User: The target is a bacterial transcriptional activator domain-containing protein from Streptomyces: MAAVGAALAHYRGPFAQGGGYLWADTVREHLGMKATDAALRLARQAEQVEASPRERDAVLTLLEHLGAIHPDHERLAQHAIRLYQACGRNDAARHTYTRLARHLSDLGLEPEPATQALNTPRTRQTR

The starting nanobody, numbered sequentially along its chain, is: QVQLQESGGGLVQAGGSLRLSCAASGNTFGLIIMGWYRQAPGKEREFVAAIRGSGSTQYADSVKGRFTISRDNAKNTVYLQMNSLKPEDTAVYYCASGAGGYWGQGTQVTVSS

In silico complex, binder last:
């Protein structure tokens, strides 16, 4: 977590304090790919039955940041949806799906079947 | 940042074929949806085809069975093979990235009858 958080700070952060931009665009993009790969690994760990609520919340925060940067990244969204569902946050899961589907629709696409399978209809209040 | 460069457009007779290329620079290509869009004079830009990093593809109905999108991740290049071309396919073809809103400058395809 700490090492991933530091890498993501460089990816998402503006200039280093007092130094301006210290990263070339190519280095920033490379770090972003590494941070995304690490986030996907952490998400798979947080989906395990033994993961704590604190661990799941930390990973969800990470996935939300990466999803804002890569709104068309379906695997990031899939993991966020599954984690929201595991935490009982079904409205957040549906919002995440709807936001992804809308972005893909603007590109002329629909979500892949694996992503569509994660979409749960809004549940009316039940007994 | 991502930079996209299309090539391969030109004039071709109806029934002919062309292969468009889109070279991408930057590290996000393999994780990002890449697509082809086209715009004919006086018309809105329309979706043609897209390919995901996974290799899965999606096509507009008007080109299914005639066009094939593919990608070579080692070269950061996306291709559009266009067969059985019709005059209605005449347009400027744009390569685009699904993230970041990057677009190429476009390549003209003209199909004469």
């Amino acid at each position: 977590m700490a090492a991933v958080g530091a890498a993501l700070a460089h990816y998402r952060g503006p200039f280093a304090q007092g130094g301006g931009y210290l990263w070339a665009d190519t280095v920033r993009e490379h770090l972003g790919m590494k941070a995304t790969d690490a986030a996907l690994r952490l998400a798979r760990q947080a989906e395990q039955v033994e993961a704590s609520p604190r661990e799941r919340d930390a990973v969800l925060t990470l996935l939300e940041h990466l999803g804002a940067i890569h709104p068309d990244h379906e695997r990031l969204a899939q993991h966020a949806i599954r984690l929201y569902q595991a935490c009982g946050r079904n409205d957040a899961a549906r919002h995440t799906y709807t936001r992804l589907a809308r972005h893909l629709s603007d590109l002329g696409l629909e979500p892949e079947p694996a992503t569509q399978a994660l979409n749960t209809p809004r549940t009316r209040q039940t007994r | 940042q991502v930079q996209l460069q299309e090539s391969g457009g030109g004039l071709v007779q109806a029934g002919g074929s062309l292969r468009l290329s889109c070279a991408a620079s930057g590290n996000t290509f393999g994780l990002i949806i890449m697509g082809w869009y086209r715009q004919a004079p006086g018309k809105e830009r329309e979706f043609v085809a897209a390919i995901r990093g996974s290799g899965s593809t999606q096509y507009a109905d008007s080109v299914k069975g005639r066009f094939t999108i593919s990608r070579d991740n080692a070269k950061n290049t996306v291709y559009l093979q266009m067969n059985s071309l019709k005059p209605e396919d005449t347009a400027v073809y744009y390569c685009a990235s699904g993230a970041g809103g990057y677009w190429g400058q476009g390549t003209q395809v003209t199909v004469s009858s």

Advisor: All structures and outcomes here come from a structural model, so they are plausible predictions that no measurement has confirmed.

User: What happens in the first trial, with the binder's Gly26 to Asp, Gly98 to Arg and Ala99 to Ser?

Advisor: The variant is a much poorer predicted binder. Originally, Gly98 in CDR3 hydrogen-bonds through its backbone to target His103, Ala99 grazes target Asp72, and Gly26 in CDR1 has no lasting contact. The variant cannot be placed reliably, so its contacts are unknown. Arginine may be too large for position 98, but its effect is not isolated.

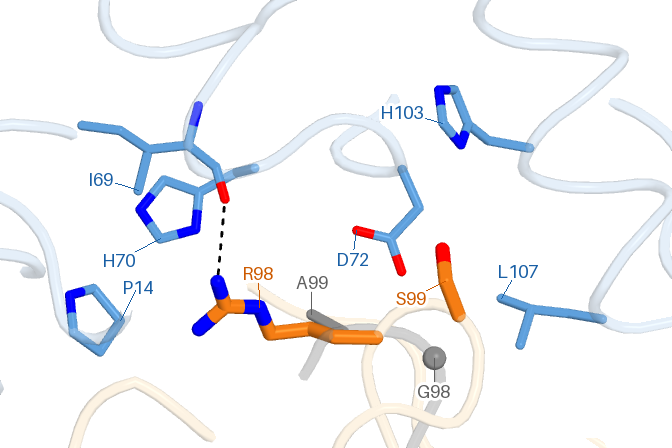
Gly98 to Arg and Ala99 to Ser, with old side chains gray, new ones orange, and target residues, including Asp72 and His103, blue. Each close-up shows one of several predicted models, with close polar atoms joined by dashes; the text goes by what most predictions agree on, which may be fewer bonds.

User: What about Leu31 to Gly, Arg52 to Leu and Ser56 to Asp?

Advisor: These swaps are predicted to weaken binding greatly. Leu31 in CDR1 rests against target Met33. In CDR2, Arg52 forms salt bridges with target Glu74 and Glu112, and Ser56 hydrogen-bonds to the latter. No dependable pose emerges, but removing a positive charge and adding a negative one probably suits this acidic patch badly.

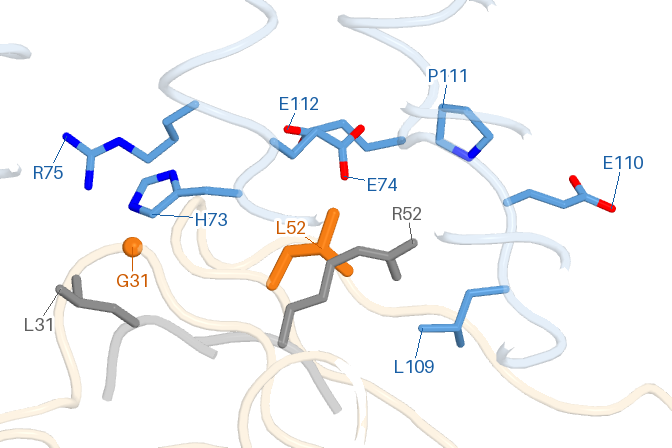
Arg52 to Leu and Leu31 to Gly, with target Glu74, Glu110 and Glu112.

User: And Leu31 to Asp with Gly98 to Arg?

Advisor: This is a poorer predicted binder, with an uncertain placement. Aspartate is an unlikely substitute for leucine against the hydrophobic target Met33, and arginine again replaces the glycine bonded to target His103. Either could be responsible.

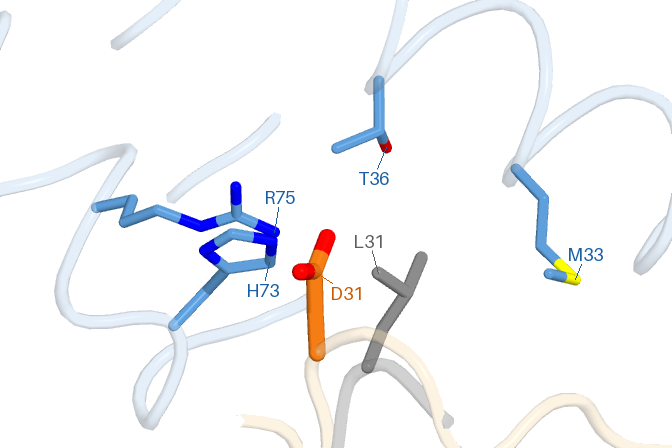
Leu31 to Asp, overlaid on the earlier pose, with target Met33 and Thr36.

User: What does Asn27 to Pro do alone?

Advisor: Predicted binding is essentially unchanged. This CDR1 asparagine only brushes target Glu29, while proline lies against target Pro14 and Glu29. The added contact brings no evident gain, so the starting sequence remains the working design.

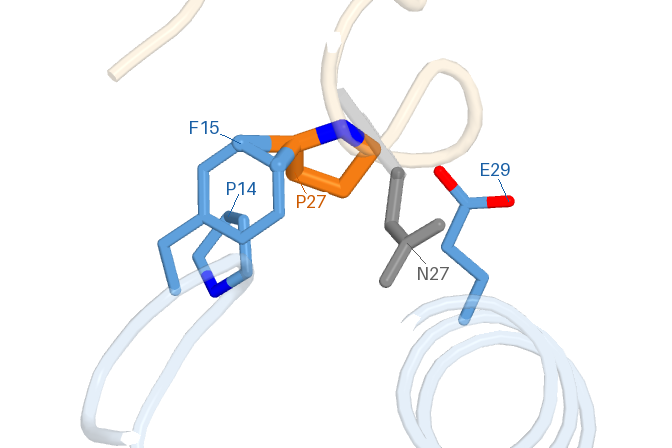
Asn27 to Pro, with the old binder overlaid on the new pose near target Pro14 and Glu29.

User: How do Arg52 to Tyr and Gly53 to Trp fare?

Advisor: They make a far poorer predicted binder, without a trustworthy pose. Gly53 has no stable contact to lose, whereas Arg52 pairs with target Glu74 and Glu112 and hydrogen-bonds to the backbone of target Glu110. Neutral tyrosine cannot form those salt bridges, a likely reason for the drop.

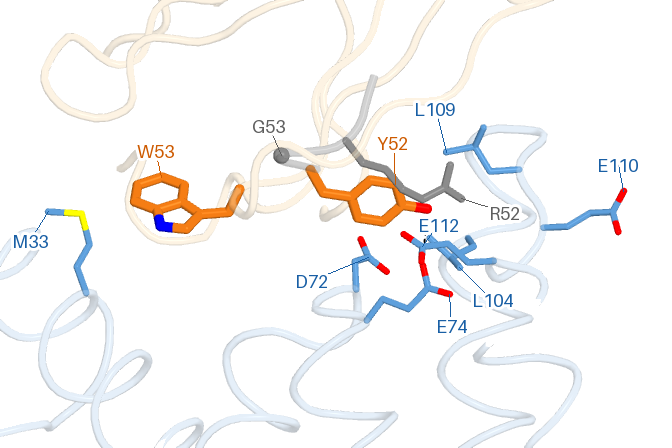
Arg52 to Tyr and Gly53 to Trp, with target Glu74, Glu110 and Glu112.

User: What about Leu31 to Ile, Gln58 to Met and Gly98 to Ser?

Advisor: Binding is predicted to weaken sharply, and the new contacts are unresolved. Gln58 in CDR2 leans on target Leu109 and hydrogen-bonds to the backbone of target Glu110. Methionine lacks the amide for that bond, though altered branching at 31 or reduced flexibility at 98 could also matter.

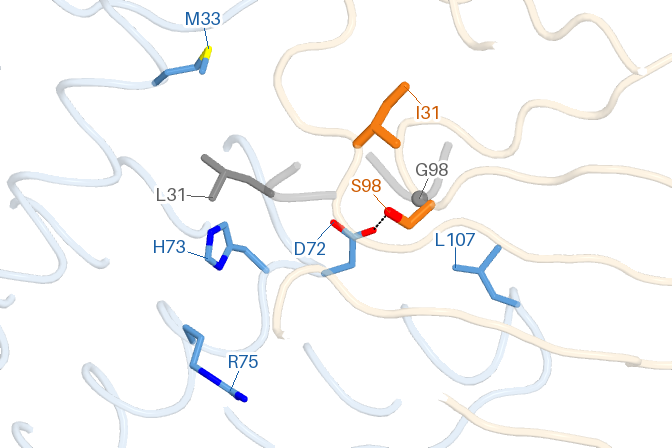
Gly98 to Ser and Leu31 to Ile, with target Met33, Asp72 and Leu107.

User: And Gly53 to Trp with Ser54 to Thr?

Advisor: This is a better predicted binder and becomes the working design. The contacts do not explain why: Trp53, like the glycine, has no steady partner, and Thr54 trades serine's hydrogen bond to target Glu112 for glancing contact with target Arg75 and Glu112. Since CDR2 accepts tryptophan here, the earlier drop with Trp53 more likely came from losing Arg52.

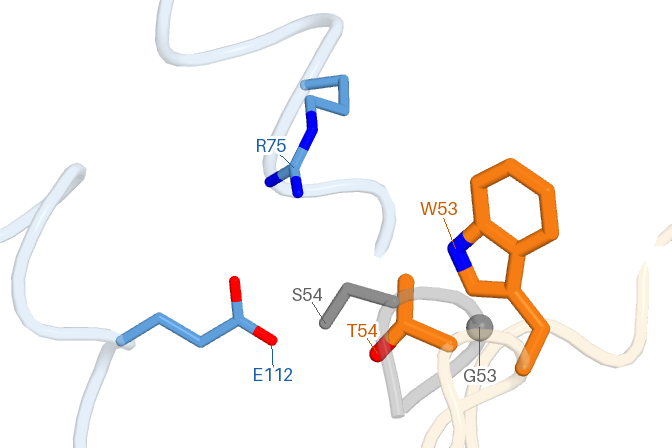
Ser54 to Thr and Gly53 to Trp, with target Arg75 and Glu112.

User: From there, what do Gly30 to Thr and Gly98 to Arg do?

Advisor: They are predicted to weaken binding severely. Gly30 in CDR1 only skims target His70, while Gly98 still bonds to target His103. The variant has no reliable pose. Glycine allows tight approaches and unusual backbone angles, which either loop may need.

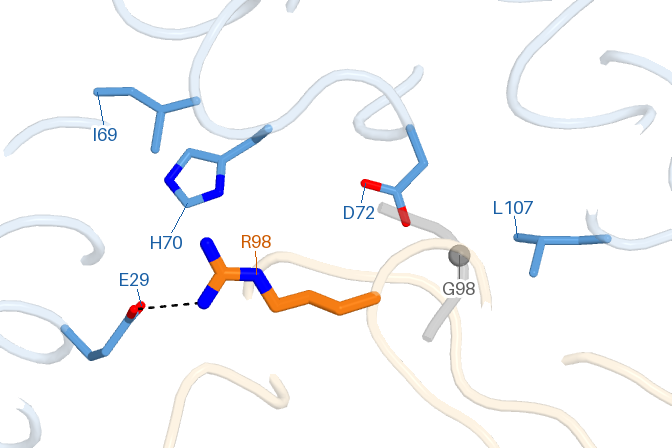
Gly98 to Arg, with target His70, Asp72 and Leu107.

User: What about Asn27 to Met and Gln58 to Asn?

Advisor: The result is a much poorer predicted binder that cannot be positioned with confidence. Asn27 has little contact to lose, but Gln58 now hydrogen-bonds to the target backbone at Gly108 and Glu110. Asparagine keeps the amide on a shorter side chain and may not reach.

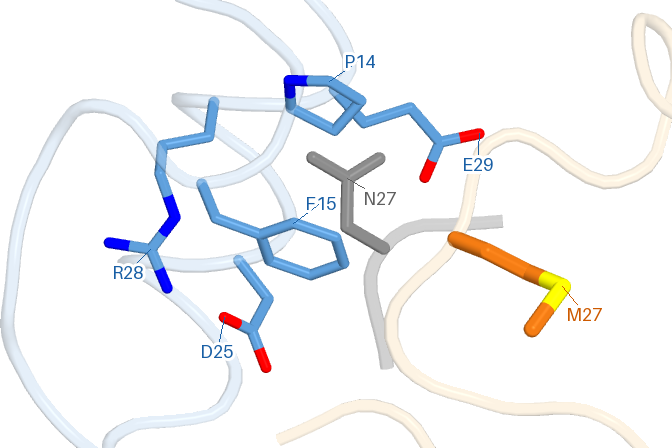
Asn27 to Met, overlaid on the earlier pose, with target Pro14, Arg28 and Glu29.

User: How about Thr28 to Ser, Phe29 to Leu and Gly98 to Lys?

Advisor: Predicted binding weakens greatly, leaving no clear pose. In the working design's CDR1, Thr28 grazes target Glu29, and Phe29 sits against target Gly32, Met33, Thr36 and His70. Leucine may cover that largely helical surface less well, while lysine puts bulk and charge in Gly98's place.

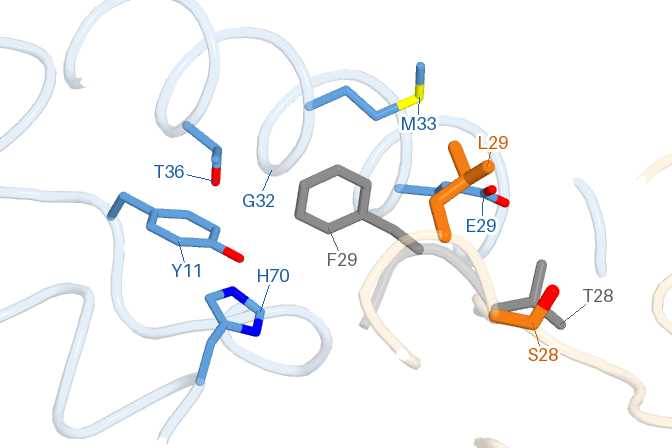
Phe29 to Leu and Thr28 to Ser, overlaid on the earlier pose, with target Glu29, Met33 and His70.

User: And Gly26 to Arg, Thr54 to Pro and Gln58 to Leu?

Advisor: This is a far poorer predicted binder, with no settled placement. Gly26 and Thr54 touch the target only lightly. Leucine at 58 cannot make glutamine's hydrogen bonds to the target backbone, a plausible cost, although proline could also distort CDR2.

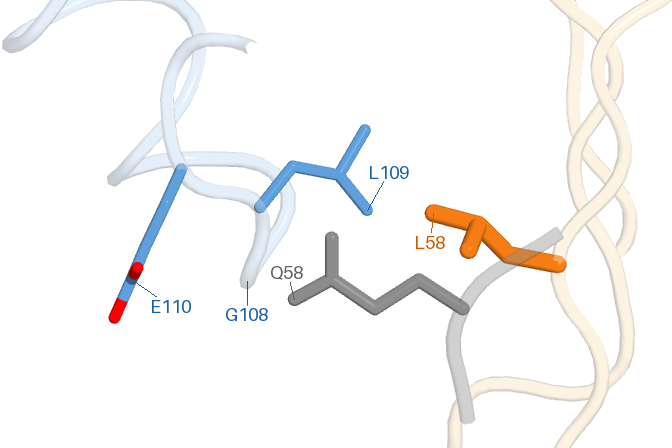
Gln58 to Leu, with target Gly108, Leu109 and Glu110.

User: What comes of Phe29 to Val, Ile32 to Val and Ser56 to Asn?

Advisor: Together they are predicted to weaken binding substantially. Ile32 nestles against target Asp72 and His73, Phe29 covers the patch around target Met33, and Ser56 just reaches target Glu112. The new pose is uncertain, but the smaller valines may leave CDR1 loosely packed.

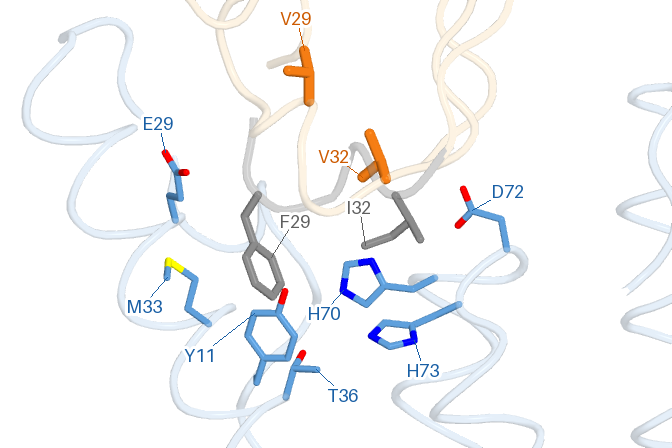
Phe29 to Val and Ile32 to Val, overlaid on the earlier pose, with target Met33, Asp72 and His73.

User: What about Gly26 to His with Gly98 to Tyr?

Advisor: It is a much poorer predicted binder, again lacking a dependable pose. Gly26 merely brushes target Glu29. Every variant replacing Gly98 has lost ground, suggesting little room where it meets target His103, although none changes it alone.

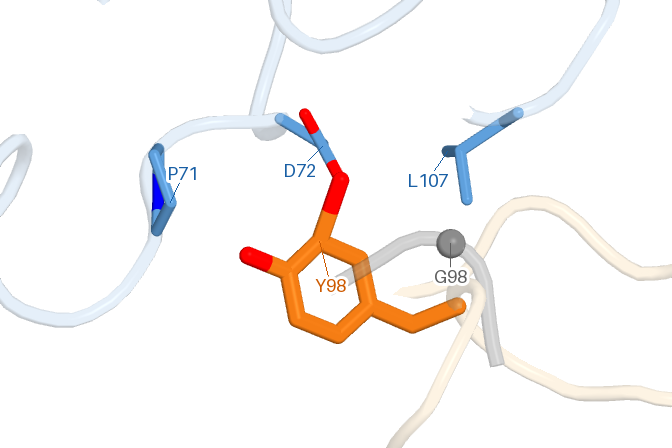
Gly98 to Tyr, with target Pro71, Asp72 and Leu107.

User: And the trial with Phe29 to Glu, Ile32 to Leu and Tyr102 to Trp?

Advisor: These swaps are predicted to weaken binding. Of phenylalanine's partners, the glutamate keeps only target Met33. Leu32 retains target His73 but loses Asp72, and the binder's neighbouring Ile33 loses its backbone hydrogen bond to that aspartate. Position 102 in CDR3 has no steady contact either way, so a looser CDR1 seems the likelier cause.

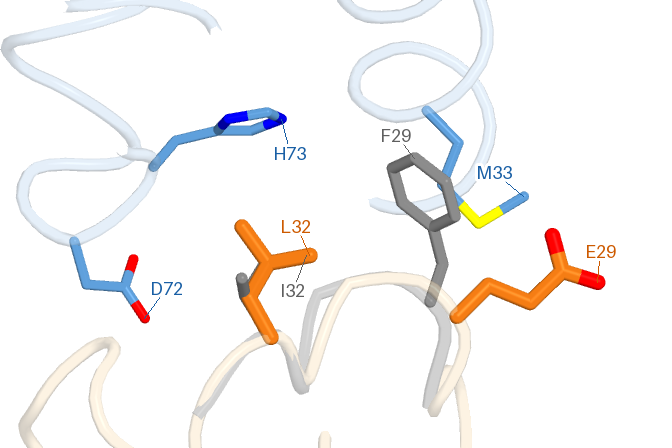
Phe29 to Glu and Ile32 to Leu, with the old binder overlaid on the new pose near target Met33, Asp72 and His73.

User: How do Phe29 to Tyr, Gly30 to Ser and Trp53 to Tyr fare?

Advisor: They are predicted to strengthen binding greatly, and all enter the working design. Tyr29 keeps an aromatic ring against target Gly32 and Met33, though no longer against Thr36 and His70. Ser30 skims target His70 as glycine did, and Tyr53 gains light contact with target His73 and Arg75. The binder's Ala99 settles against target Pro71 while losing a backbone hydrogen bond to target Asp72. The added hydroxyls may suit these partly polar surroundings, but the contacts do not clearly explain so large a gain, and no single swap can be credited.

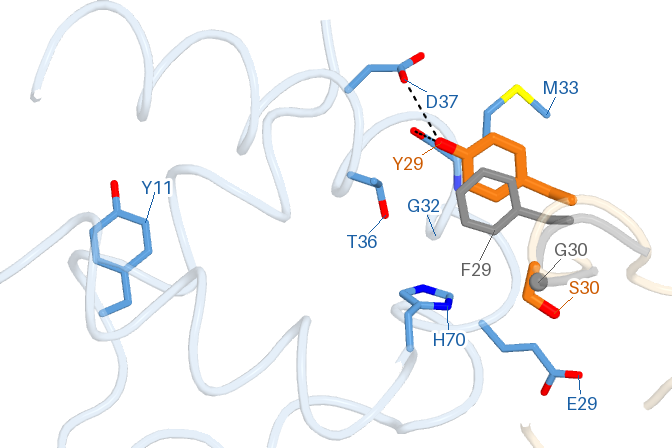
Phe29 to Tyr and Gly30 to Ser, with target Gly32, Met33 and His70.

User: What does Ile32 to Ser do alone?

Advisor: It gives a far poorer predicted binder. Isoleucine fits against target Asp72 and His73, whereas serine hardly reaches Asp72. The binder shifts, bringing Leu31 onto target Met33 and taking Ala99 off target Pro71. Isoleucine's hydrophobic bulk therefore appears to help seat the binder on this target loop.

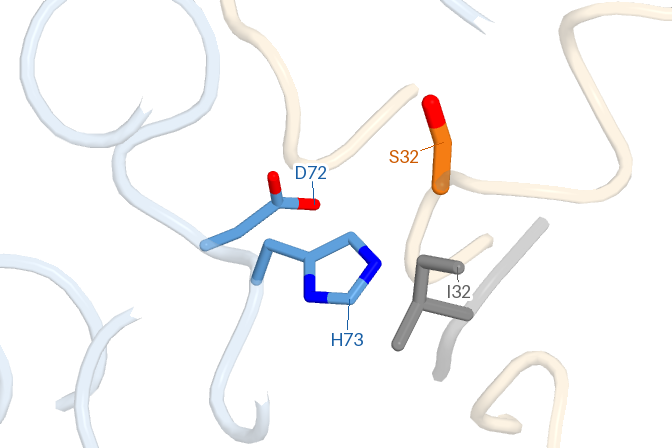
Ile32 to Ser, with target Asp72 and His73.

User: And Ser56 to Tyr?

Advisor: This swap is predicted to strengthen binding and joins the working design. Serine only grazes target Glu112, while tyrosine lies against both Glu112 and Pro113 of the target. Aromatic rings often pack well on proline, and the longer side chain probably fills space that serine leaves open.

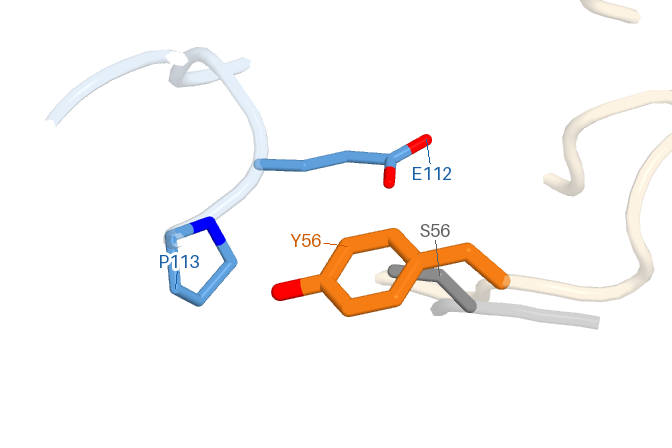
Ser56 to Tyr, with target Glu112 and Pro113.

User: What about Arg52 to Leu, Tyr56 to Ser and Ala99 to Pro?

Advisor: The variant is a much poorer predicted binder, with no reliable placement. It removes the charge that pairs with target Glu74 and Glu112 and undoes the favorable tyrosine at 56. Proline may also reshape CDR3 where alanine meets target Pro71.

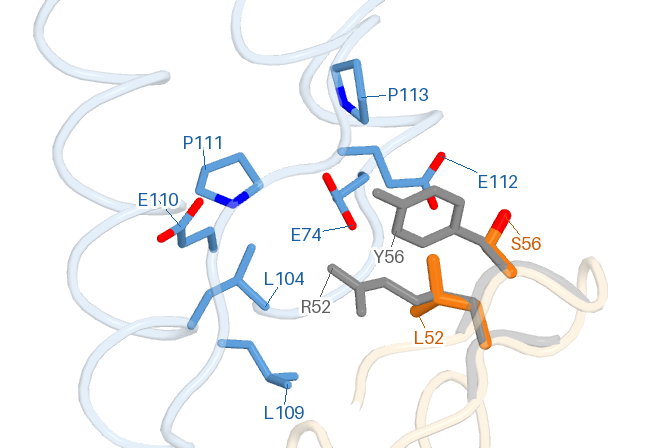
Arg52 to Leu and Tyr56 to Ser, overlaid on the earlier pose, with target Glu74, Glu112 and Pro113.

User: And Thr28 to His, Tyr29 to Gln and Ala50 to Phe?

Advisor: Binding is predicted to weaken sharply. His28 brushes target Glu29 as threonine did, Gln29 keeps target Glu29 and Met33 but loses Gly32, and Phe50 in CDR2 meets target Leu109 as alanine did. Elsewhere, Ile33 loses its backbone bond to target Asp72, and Ala99 leaves target Pro71. Losing the ring at 29 or adding bulk at 50 may unseat the loops.

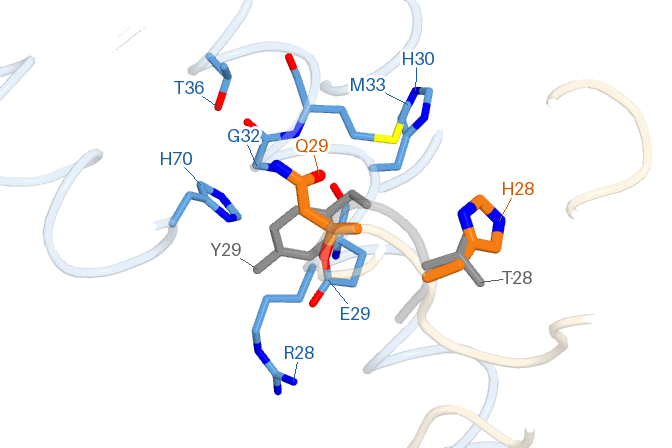
Tyr29 to Gln and Thr28 to His, with target Glu29, Gly32 and Met33.

User: Which design is best overall?

Advisor: It is the working design carrying Phe29 to Tyr, Gly30 to Ser, Gly53 to Tyr, Ser54 to Thr and Ser56 to Tyr. It is a far better predicted binder than the start, with a confidently modelled interface.

Its sequence is: QVQLQESGGGLVQAGGSLRLSCAASGNTYSLIIMGWYRQAPGKEREFVAAIRYTGYTQYADSVKGRFTISRDNAKNTVYLQMNSLKPEDTAVYYCASGAGGYWGQGTQVTVSS

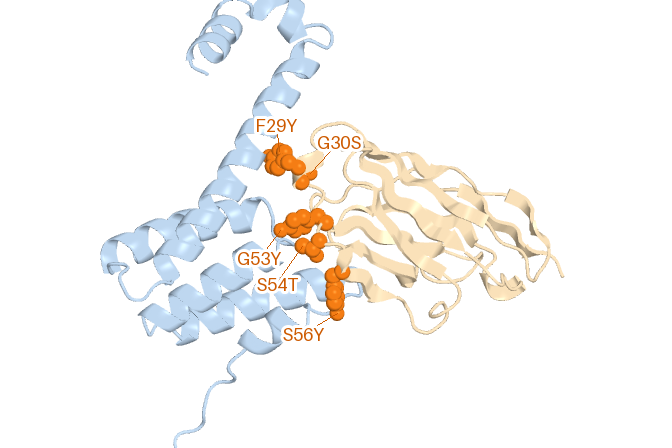
The whole final complex, with the target pale blue, the binder pale orange, and side chains that differ from the start as orange spheres.

User: What does this target want from a binder?

Advisor: The predictions favor an aromatic residue at 29 against the target helix at Gly32 and Met33, isoleucine at 32 against target Asp72 and His73, and tyrosine at 56 over target Glu112 and Pro113. They also favor arginine at 52 for target Glu74 and Glu112, glutamine at 58 to reach the target backbone, and glycine at 98 beside target His103.

In the final model, Tyr53 rests on target His73 and Ala99 on target Pro71. The binder's Ile33, Ala50 and framework Phe47 gather around target Leu109, while Ile33 also bonds to target Asp72 and framework Tyr37 to the backbone of target Leu107.

The predictions disfavor shrinking 32, losing the ring at 29 or the charge at 52, replacing Gln58, and adding a side chain at 98. Of these preferences, only those at 32 and 56 rest on single swaps; the others are inferred from combined changes.